The starting design was an antibody Fv directed at a bacterial addiction module toxin of the HicA family.

Target sequence: MPKLPHLSGAAVVKALEKLGFVKVRQSGSHVIMRRGSKGCVVPMHGEVKVGTLAGLLRQADISPDEFIAVL

Starting design: VH: QVQLQQSGPRLVRPSQTLSLTCAISGDSVSGRVYYWNWIRQSPSRGLEWLGYTWLAESQKNDYAVSVKSRITVNPDTSRNQFTLQLNSVTPEDTALYYCARSRVGGPLEYWGQGTLVTVSS VL: QSALTQPASVSGSPGQSITISCTGTSSDGGRLDMVSWYQQHPDKAPKVLLYYDSKRASGVSSRFSGSKSGNTASLTISGLQAEDQADYHCSSQLNFRRIVFGGGTKLTVL

Here is the predicted structure of the unmutated complex.
Amino acid sequence: MPKLPHLSGAAVVKALEKLGFVKVRQSGSHVIMRRGSKGCVVPMHGEVKVGTLAGLLRQADISPDEFIAVL
Amino acid sequence: QVQLQQSGPRLVRPSQTLSLTCAISGDSVSGRVYYWNWIRQSPSRGLEWLGYTWLAESQKNDYAVSVKSRITVNPDTSRNQFTLQLNSVTPEDTALYYCARSRVGGPLEYWGQGTLVTVSS
Amino acid sequence: QSALTQPASVSGSPGQSITISCTGTSSDGGRLDMVSWYQQHPDKAPKVLLYYDSKRASGVSSRFSGSKSGNTASLTISGLQAEDQADYHCSSQLNFRRIVFGGGTKLTVL
């Protein structure tokens, strides 16, 4: 399993958009994103902890390899 | 611009292995962002996605359930190409075969010209 | 049988608008998710027109538009031209990996 990088919330959103996710709404410091039947919530912090990133990718059914491919 | 050039036999006997090659120009089979796909088309089943190979950190593959037990798709980095092998073919495998590139999460963007393969005695 | 249902044929006259539907099923193998549309002229490979439900591929005329509502996606071609006569295929992609196609629609321009 490849190591996930340290990224800002904004960088995570940009990568997810490359994978076909769209912003649905923003609720406070969190952006809700969807792609077809899948979705996730991205905290818009200056750095998203790797554990949090891994969790949101699992929620969105994205492998670490798929995510890293579009960075 | 990316171009995909197909080659391989037009006639395959039942029970043999169908093997096709897709040569890539203008890009690299090693690019991490791309899936290298095979699709086939027949009058009875229309377009049917068969599977892909993807060179991420390591080679990854996924295949359609209908052919999963018989199909292998492999990259060949030294020749900048990828291949389809479909084992134990029957006349139902007669189709026009295409290779195609897609980005991770994206559509089938570039297609080869197609190779008509007939499976018969 | 195709996992996605399309009409076998549609027809229209030059200048008109036509719509081609693509309907999924409630089953896992036929559910509409990320939808793409492909145009295929005789003896040619398919060419992507739209992806991610409604995004136009590079170089595709704005006469082609797509939408999705519930379990039905639609391709609309406005200002129909003779060159639009072709087969049109929808596809659905689940989880980045598997792609399923509709049965195809033959568009005739009369």

Residues are numbered sequentially along each chain, not by an antibody scheme. All structures and outcomes were computed rather than measured, with each substitution judged from the predicted interface.

The heavy chain sat mainly against the target helix carrying Asp65 and Glu66. Heavy-chain Trp54 lay across both acids, and heavy-chain Tyr35 hydrogen-bonded to Glu66. Around target Asp65, heavy-chain Ala56 made contact, Lys60 formed a salt bridge and Glu57 brought a like charge close. In CDR-H3, Val104 rested on target Leu19 and Glu66, while the Gly105 backbone hydrogen-bonded to target Arg35.

Light-chain Met34 and Gln93 also met that arginine, as did light-chain Phe96, which reached target Leu19, Phe21, Ile62 and Glu66 as well. Light-chain Asp33 hydrogen-bonded to target Ser37, light-chain Tyr52 covered target Gly20, and light-chain Arg97 paired with target Glu66. This was the first working design.

## Round 1: light-chain D33H/Q93N

The light-chain pair D33H/Q93N was strongly disfavored by the calculation. Asp33 had hydrogen-bonded to the backbone and side chain of target Ser37, and Gln93 to target Arg35. Histidine is bulkier than aspartate and asparagine shorter than glutamine, so the polar fit may have suffered, but the variant could not be placed reliably enough to tell.

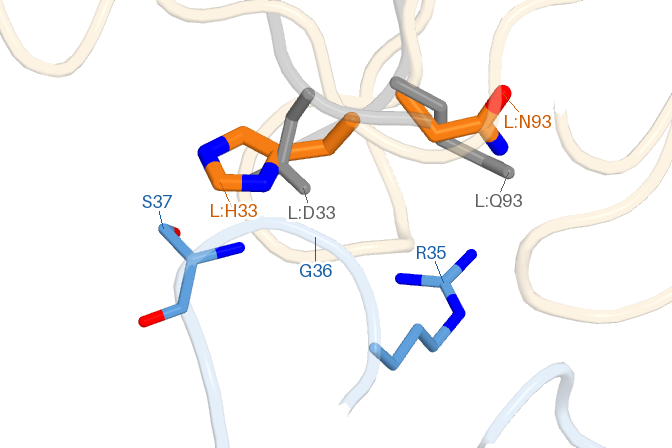
Light-chain D33H/Q93N laid onto the earlier pose near target Arg35, Gly36 and Ser37, with old side chains gray, new ones orange and target residues blue. Throughout, dashed lines are the polar contacts of just the one model drawn; the text counts only contacts that most of the models share.

## Round 2: heavy-chain R32M/G105W

The calculation also strongly disfavored heavy-chain R32M/G105W. Arg32 had only grazed target Ile68 and Ala69, whereas Gly105 had held its backbone against target Arg35. A tryptophan might crowd such a close approach, although with no dependable pose and two substitutions, the cause stayed uncertain.

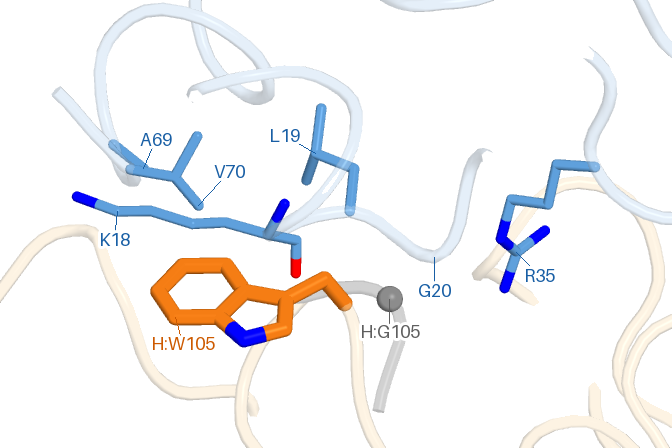
Heavy-chain G105W laid onto the earlier pose, among target Lys18, Leu19, Gly20, Arg35, Ala69 and Val70.

## Round 3: light-chain Q93D

Light-chain Q93D was neither favored nor disfavored. The hydrogen bond to target Arg35 became a salt bridge, a natural pairing for aspartate. Elsewhere, light-chain Arg97 gained a hydrogen bond to the backbone of target Asp61, and heavy-chain Lys60 lost its packing against target Asp65. These changes may have offset one another, and the substitution was not kept.

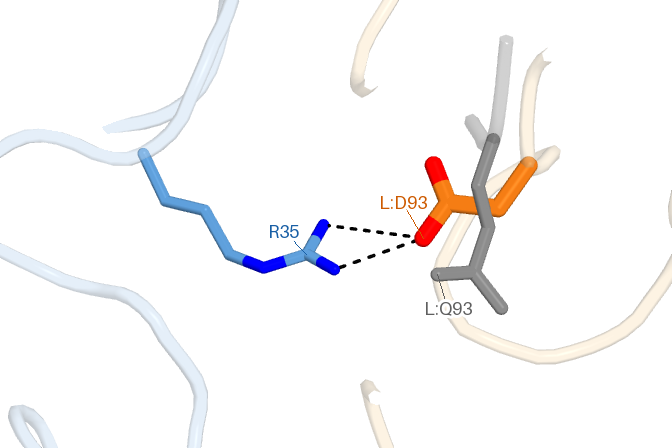
Light-chain Q93D beside target Arg35.

## Round 4: light-chain N95F/R97Y

Light-chain N95F/R97Y was disfavored by a wide margin. Asn95 had skimmed target Lys38, Asp61 and Glu66, and Arg97 had formed a salt bridge with that glutamate. The variant had no trustworthy pose. Exchanging a polar and a positive side chain for aromatic rings plausibly suited this largely acidic patch poorly.

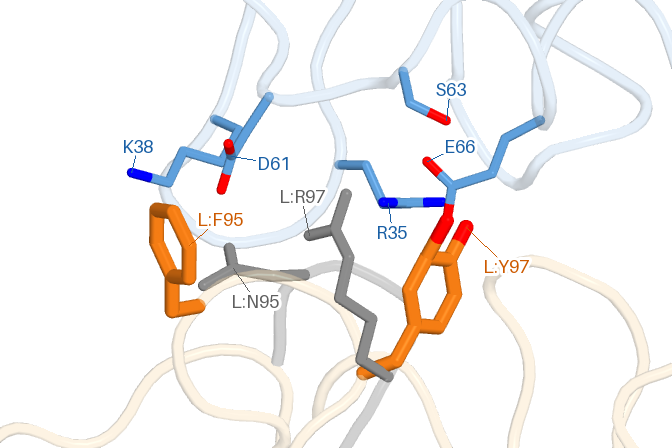
Light-chain N95F/R97Y with target Arg35, Lys38, Asp61, Ser63 and Glu66.

## Round 5: heavy-chain E57S, light-chain L32M

The calculation was indifferent to heavy-chain E57S combined with light-chain L32M. Ser57 removed the like charge beside target Asp65 and hydrogen-bonded to it through both backbone and side chain. Light-chain position 32 had no steady contact as either residue, and light-chain Phe96 lost touch with target Phe21. Despite the sensible chemistry of the serine, the working design stayed unchanged.

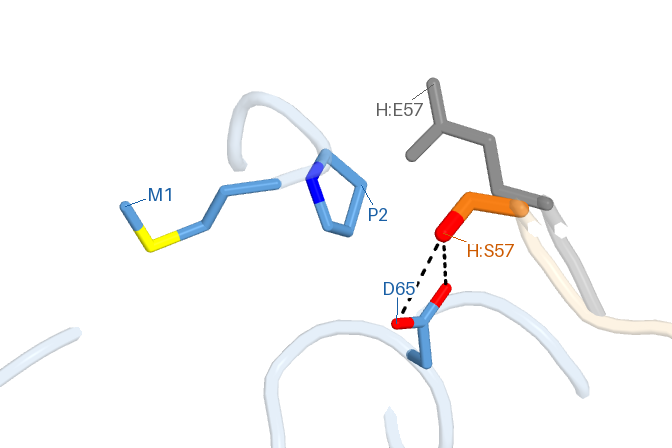
Heavy-chain E57S with target Met1, Pro2 and Asp65.

## Round 6: heavy-chain E57S, light-chain F96M

Heavy-chain E57S together with light-chain F96M was favored by the calculation. Ser57 again replaced a likely repulsion with hydrogen bonds to target Asp65. The flexible Met96 kept the ring's contacts with target Leu19, Arg35 and Glu66 but gave up Phe21 and Ile62, and light-chain Arg97 gained a hydrogen bond to the target Asp61 backbone. Neither substitution was tested alone, so the credit belonged to the pair. Both entered the working design.

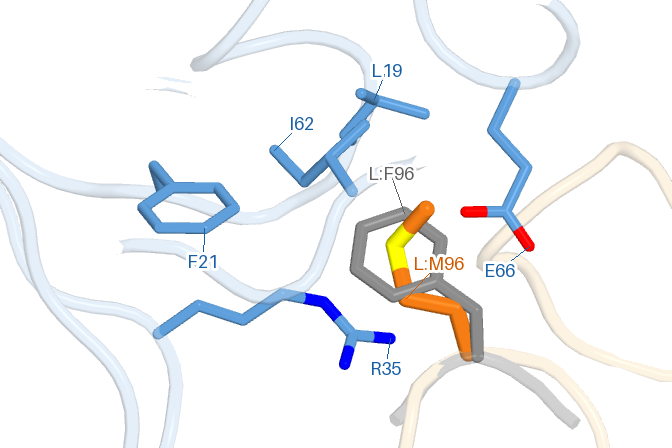
Light-chain F96M among target Leu19, Phe21, Arg35, Ile62 and Glu66.

## Round 7: heavy-chain G105D, light-chain D33L

Combining heavy-chain G105D with light-chain D33L was disfavored. Asp105 touched target Val70 but lacked glycine's backbone bond to target Arg35. Leu33 lay against target Arg35 and Gly36, with no polar side chain to offer Ser37. Light-chain Asp28 picked up that serine and the heavy chain gained contact with target Ala69, but light-chain Tyr52 and Gln93 lost their partners. The new contacts apparently did not repay the losses.

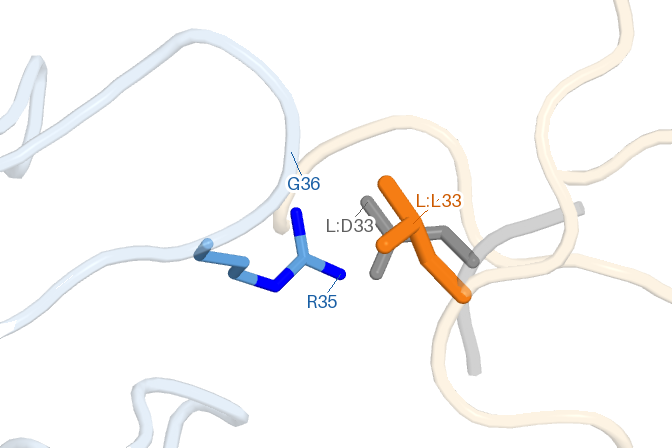
Light-chain D33L near target Arg35 and Gly36, with the old binder laid onto the new pose.

## Round 8: heavy-chain A56H

The single heavy-chain substitution A56H was disfavored by the calculation. Histidine kept alanine's contact with target Asp65, added a hydrogen bond to it and reached target Ala69. However, heavy-chain Ser57 lost its own hydrogen bonds to that aspartate, suggesting that the larger residue gained at its neighbor's expense.

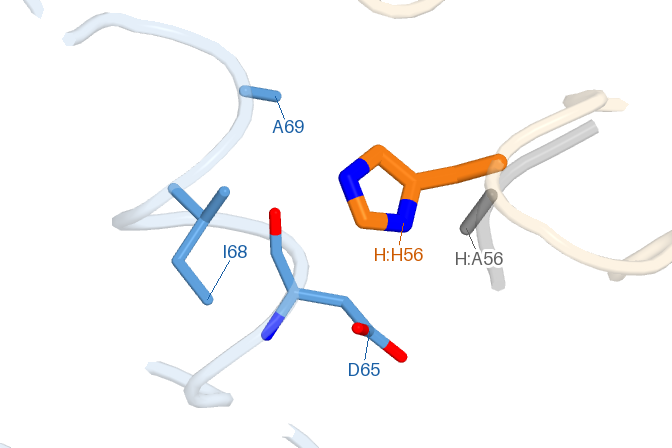
Heavy-chain A56H with target Asp65, Ile68 and Ala69.

## Round 9: heavy-chain V33A/V104I

Heavy-chain V33A/V104I made no appreciable difference and was set aside. Position 33 brushed target Ala69 either way, and Ile104 covered target Leu19 and Glu66 as valine had, as expected of a conservative exchange. The light chain gained packing against target Phe21, Gly36 and Ser37, while hydrogen bonds from the heavy-chain Ser57 backbone and light-chain Gln93 disappeared.

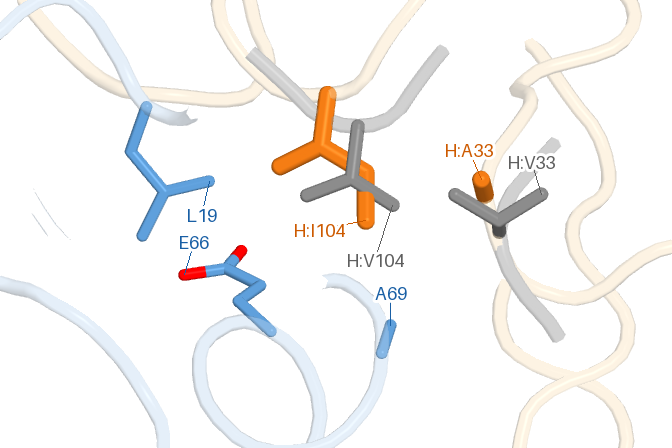
Heavy-chain V33A/V104I with target Leu19, Glu66 and Ala69.

## Round 10: heavy-chain S102R

The calculation favored heavy-chain S102R, which joined the working design. Neither serine nor arginine touched the target steadily, so the effect was presumably indirect, perhaps through the shape of CDR-H3. Heavy-chain Arg103 gained a hydrogen bond to the backbone of target Lys18, and light-chain Asp33 settled against target Gly36, although light-chain Gln93 lost its bond to target Arg35.

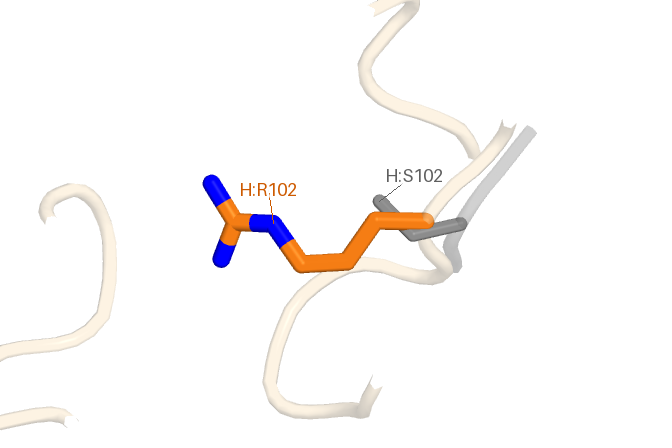
Heavy-chain S102R, with no target residue close enough to be drawn.

## Round 11: heavy-chain V104I, light-chain M96F

Heavy-chain V104I with light-chain M96F came out level with the working design and was not adopted. Ile104 again matched valine's contacts. Phe96 added target Ile62 to those methionine had made, while heavy-chain Ser57 lost its backbone bond to target Asp65. In this background, both substituted positions seemed tolerant of a similar hydrophobic residue.

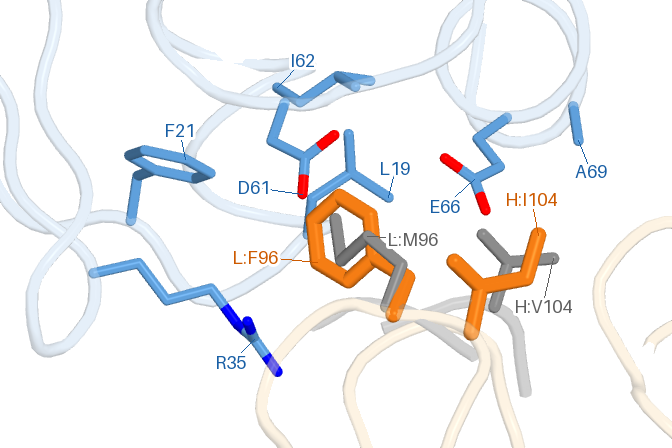
Light-chain M96F and heavy-chain V104I near target Leu19, Phe21, Arg35, Ile62 and Glu66.

## Round 12: light-chain Y52G

Light-chain Y52G was disfavored by the calculation. Tyrosine had covered target Gly20, where the absence of a side chain lets a ring approach the backbone, and its replacement made no lasting contact. Light-chain Met34 now reached Gly20, among other packing gains, but heavy-chain Arg103 and Gly105 lost their hydrogen bonds to target Lys18 and Arg35. The ring may therefore also have helped seat CDR-H3.

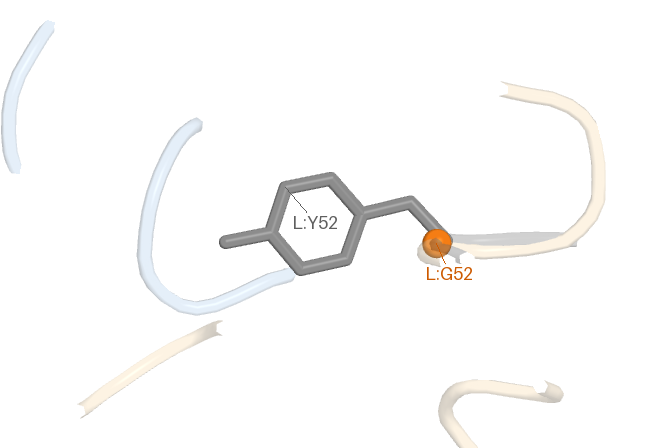
Light-chain Y52G, with the old binder laid onto the new pose and no target residue near enough to draw.

## Round 13: heavy-chain G105Y, light-chain Y52M

Pairing heavy-chain G105Y with light-chain Y52M was heavily disfavored. Tyr105 pressed against target Lys18, Leu19 and Val70 but forfeited the backbone bond to Arg35, and Met52 only grazed target Lys18 and Gly20. Hydrogen bonds from heavy-chain Arg103 to target Lys18 and from light-chain Asp33 to the target Ser37 side chain also went. As in rounds 2 and 7, a side chain at heavy-chain position 105 may have been hard to accommodate, though it was never tested alone.

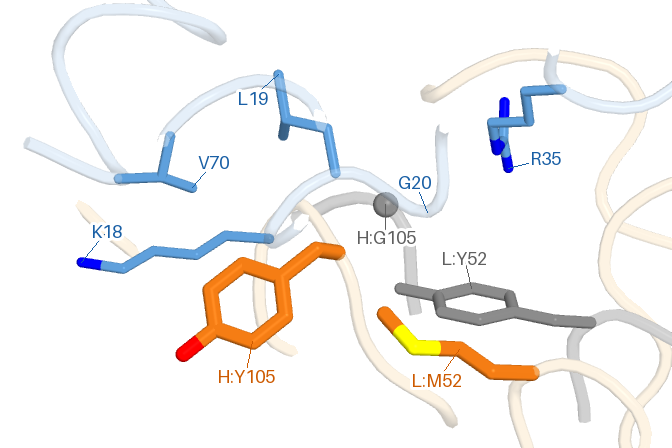
Heavy-chain G105Y and light-chain Y52M with target Lys18, Leu19, Gly20, Arg35 and Val70.

## Round 14: heavy-chain W54H, light-chain M34N

Heavy-chain W54H plus light-chain M34N was strongly disfavored by the calculation. The smaller histidine lost tryptophan's contact with target Asp65 and Glu66, and Asn34 kept target Arg35 but not Gly36. Heavy-chain Ser58 gained hydrogen bonds to target Asp65, yet heavy-chain Tyr35 and Ala56 lost their hold on the helix. The broad indole ring may have organized this region, though the light-chain change could have contributed.

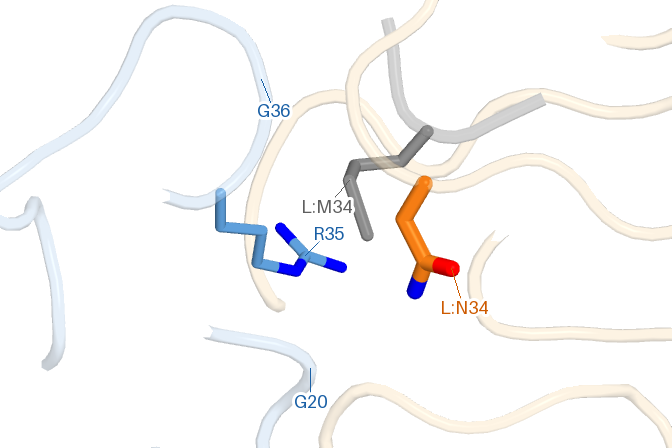
Light-chain M34N with target Gly20, Arg35 and Gly36.

## Round 15: light-chain M34V/Q93D

Light-chain M34V/Q93D was favored and carried forward. The compact Val34 stayed against target Arg35 while releasing Gly36. Gln93 had by now only a glancing contact with that arginine, and Asp93 formed a salt bridge to it. Heavy-chain Arg102 also came near the target arginine, a like charge that the aspartate may have tempered. Since Q93D alone had been neutral in round 3, the gain could reflect Val34, the changed background or their combination with Asp93.

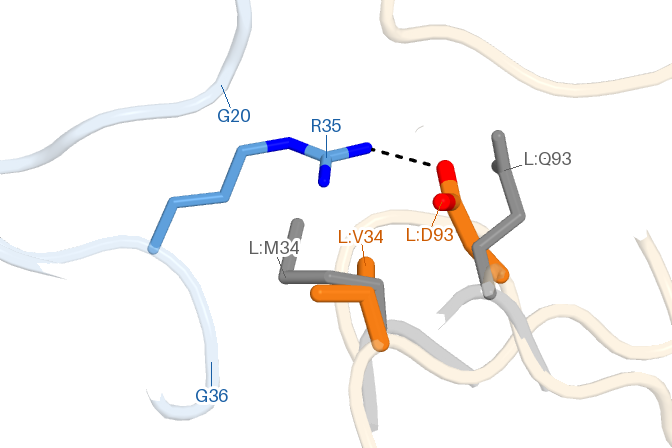
Light-chain M34V/Q93D with target Gly20, Arg35 and Gly36.

## The final design and what the predictions favor

The best design carried heavy-chain E57S/S102R and light-chain M34V/Q93D/F96M. The calculation strongly favored it over the start, and its interface was predicted with confidence.

Final design: VH: QVQLQQSGPRLVRPSQTLSLTCAISGDSVSGRVYYWNWIRQSPSRGLEWLGYTWLASSQKNDYAVSVKSRITVNPDTSRNQFTLQLNSVTPEDTALYYCARRRVGGPLEYWGQGTLVTVSS VL: QSALTQPASVSGSPGQSITISCTGTSSDGGRLDVVSWYQQHPDKAPKVLLYYDSKRASGVSSRFSGSKSGNTASLTISGLQAEDQADYHCSSDLNMRRIVFGGGTKLTVL

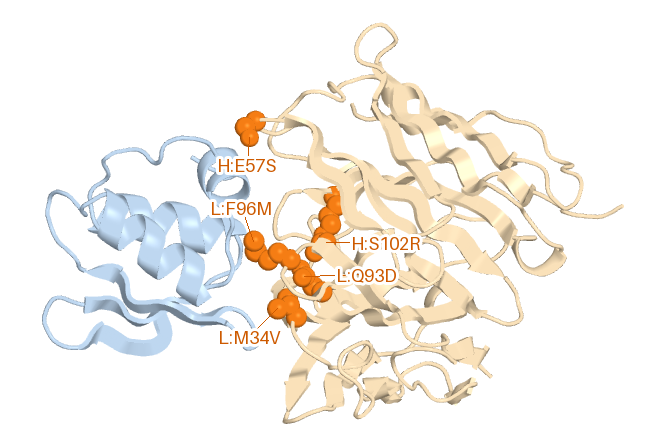
The whole final complex, with the target pale blue, the binder pale orange and side chains that differ from the start as orange spheres.

Against target Asp61, Asp65 and Glu66, the predictions favored hydrogen-bond donors and positive charges: heavy-chain Tyr35, Ser57 and Lys60, and light-chain Arg97. These went with a broad ring at heavy-chain position 54 and a small residue at 56. Target Leu19 suited hydrophobic partners, valine or isoleucine at heavy-chain 104 and methionine or phenylalanine at light-chain 96.

Around target Arg35, the preferred arrangement combined heavy-chain Gly105 with light-chain Val34 and Asp93, flanked by light-chain Asp33 at target Ser37 and light-chain Tyr52 over target Gly20. Arginine was favored at heavy-chain 102, probably indirectly.

The predictions argued against enlarging heavy-chain Ala56 or removing the light-chain Tyr52 ring. On the evidence of paired substitutions only, they also discouraged replacing heavy-chain Trp54 or Gly105, or light-chain Asp33 or Arg97.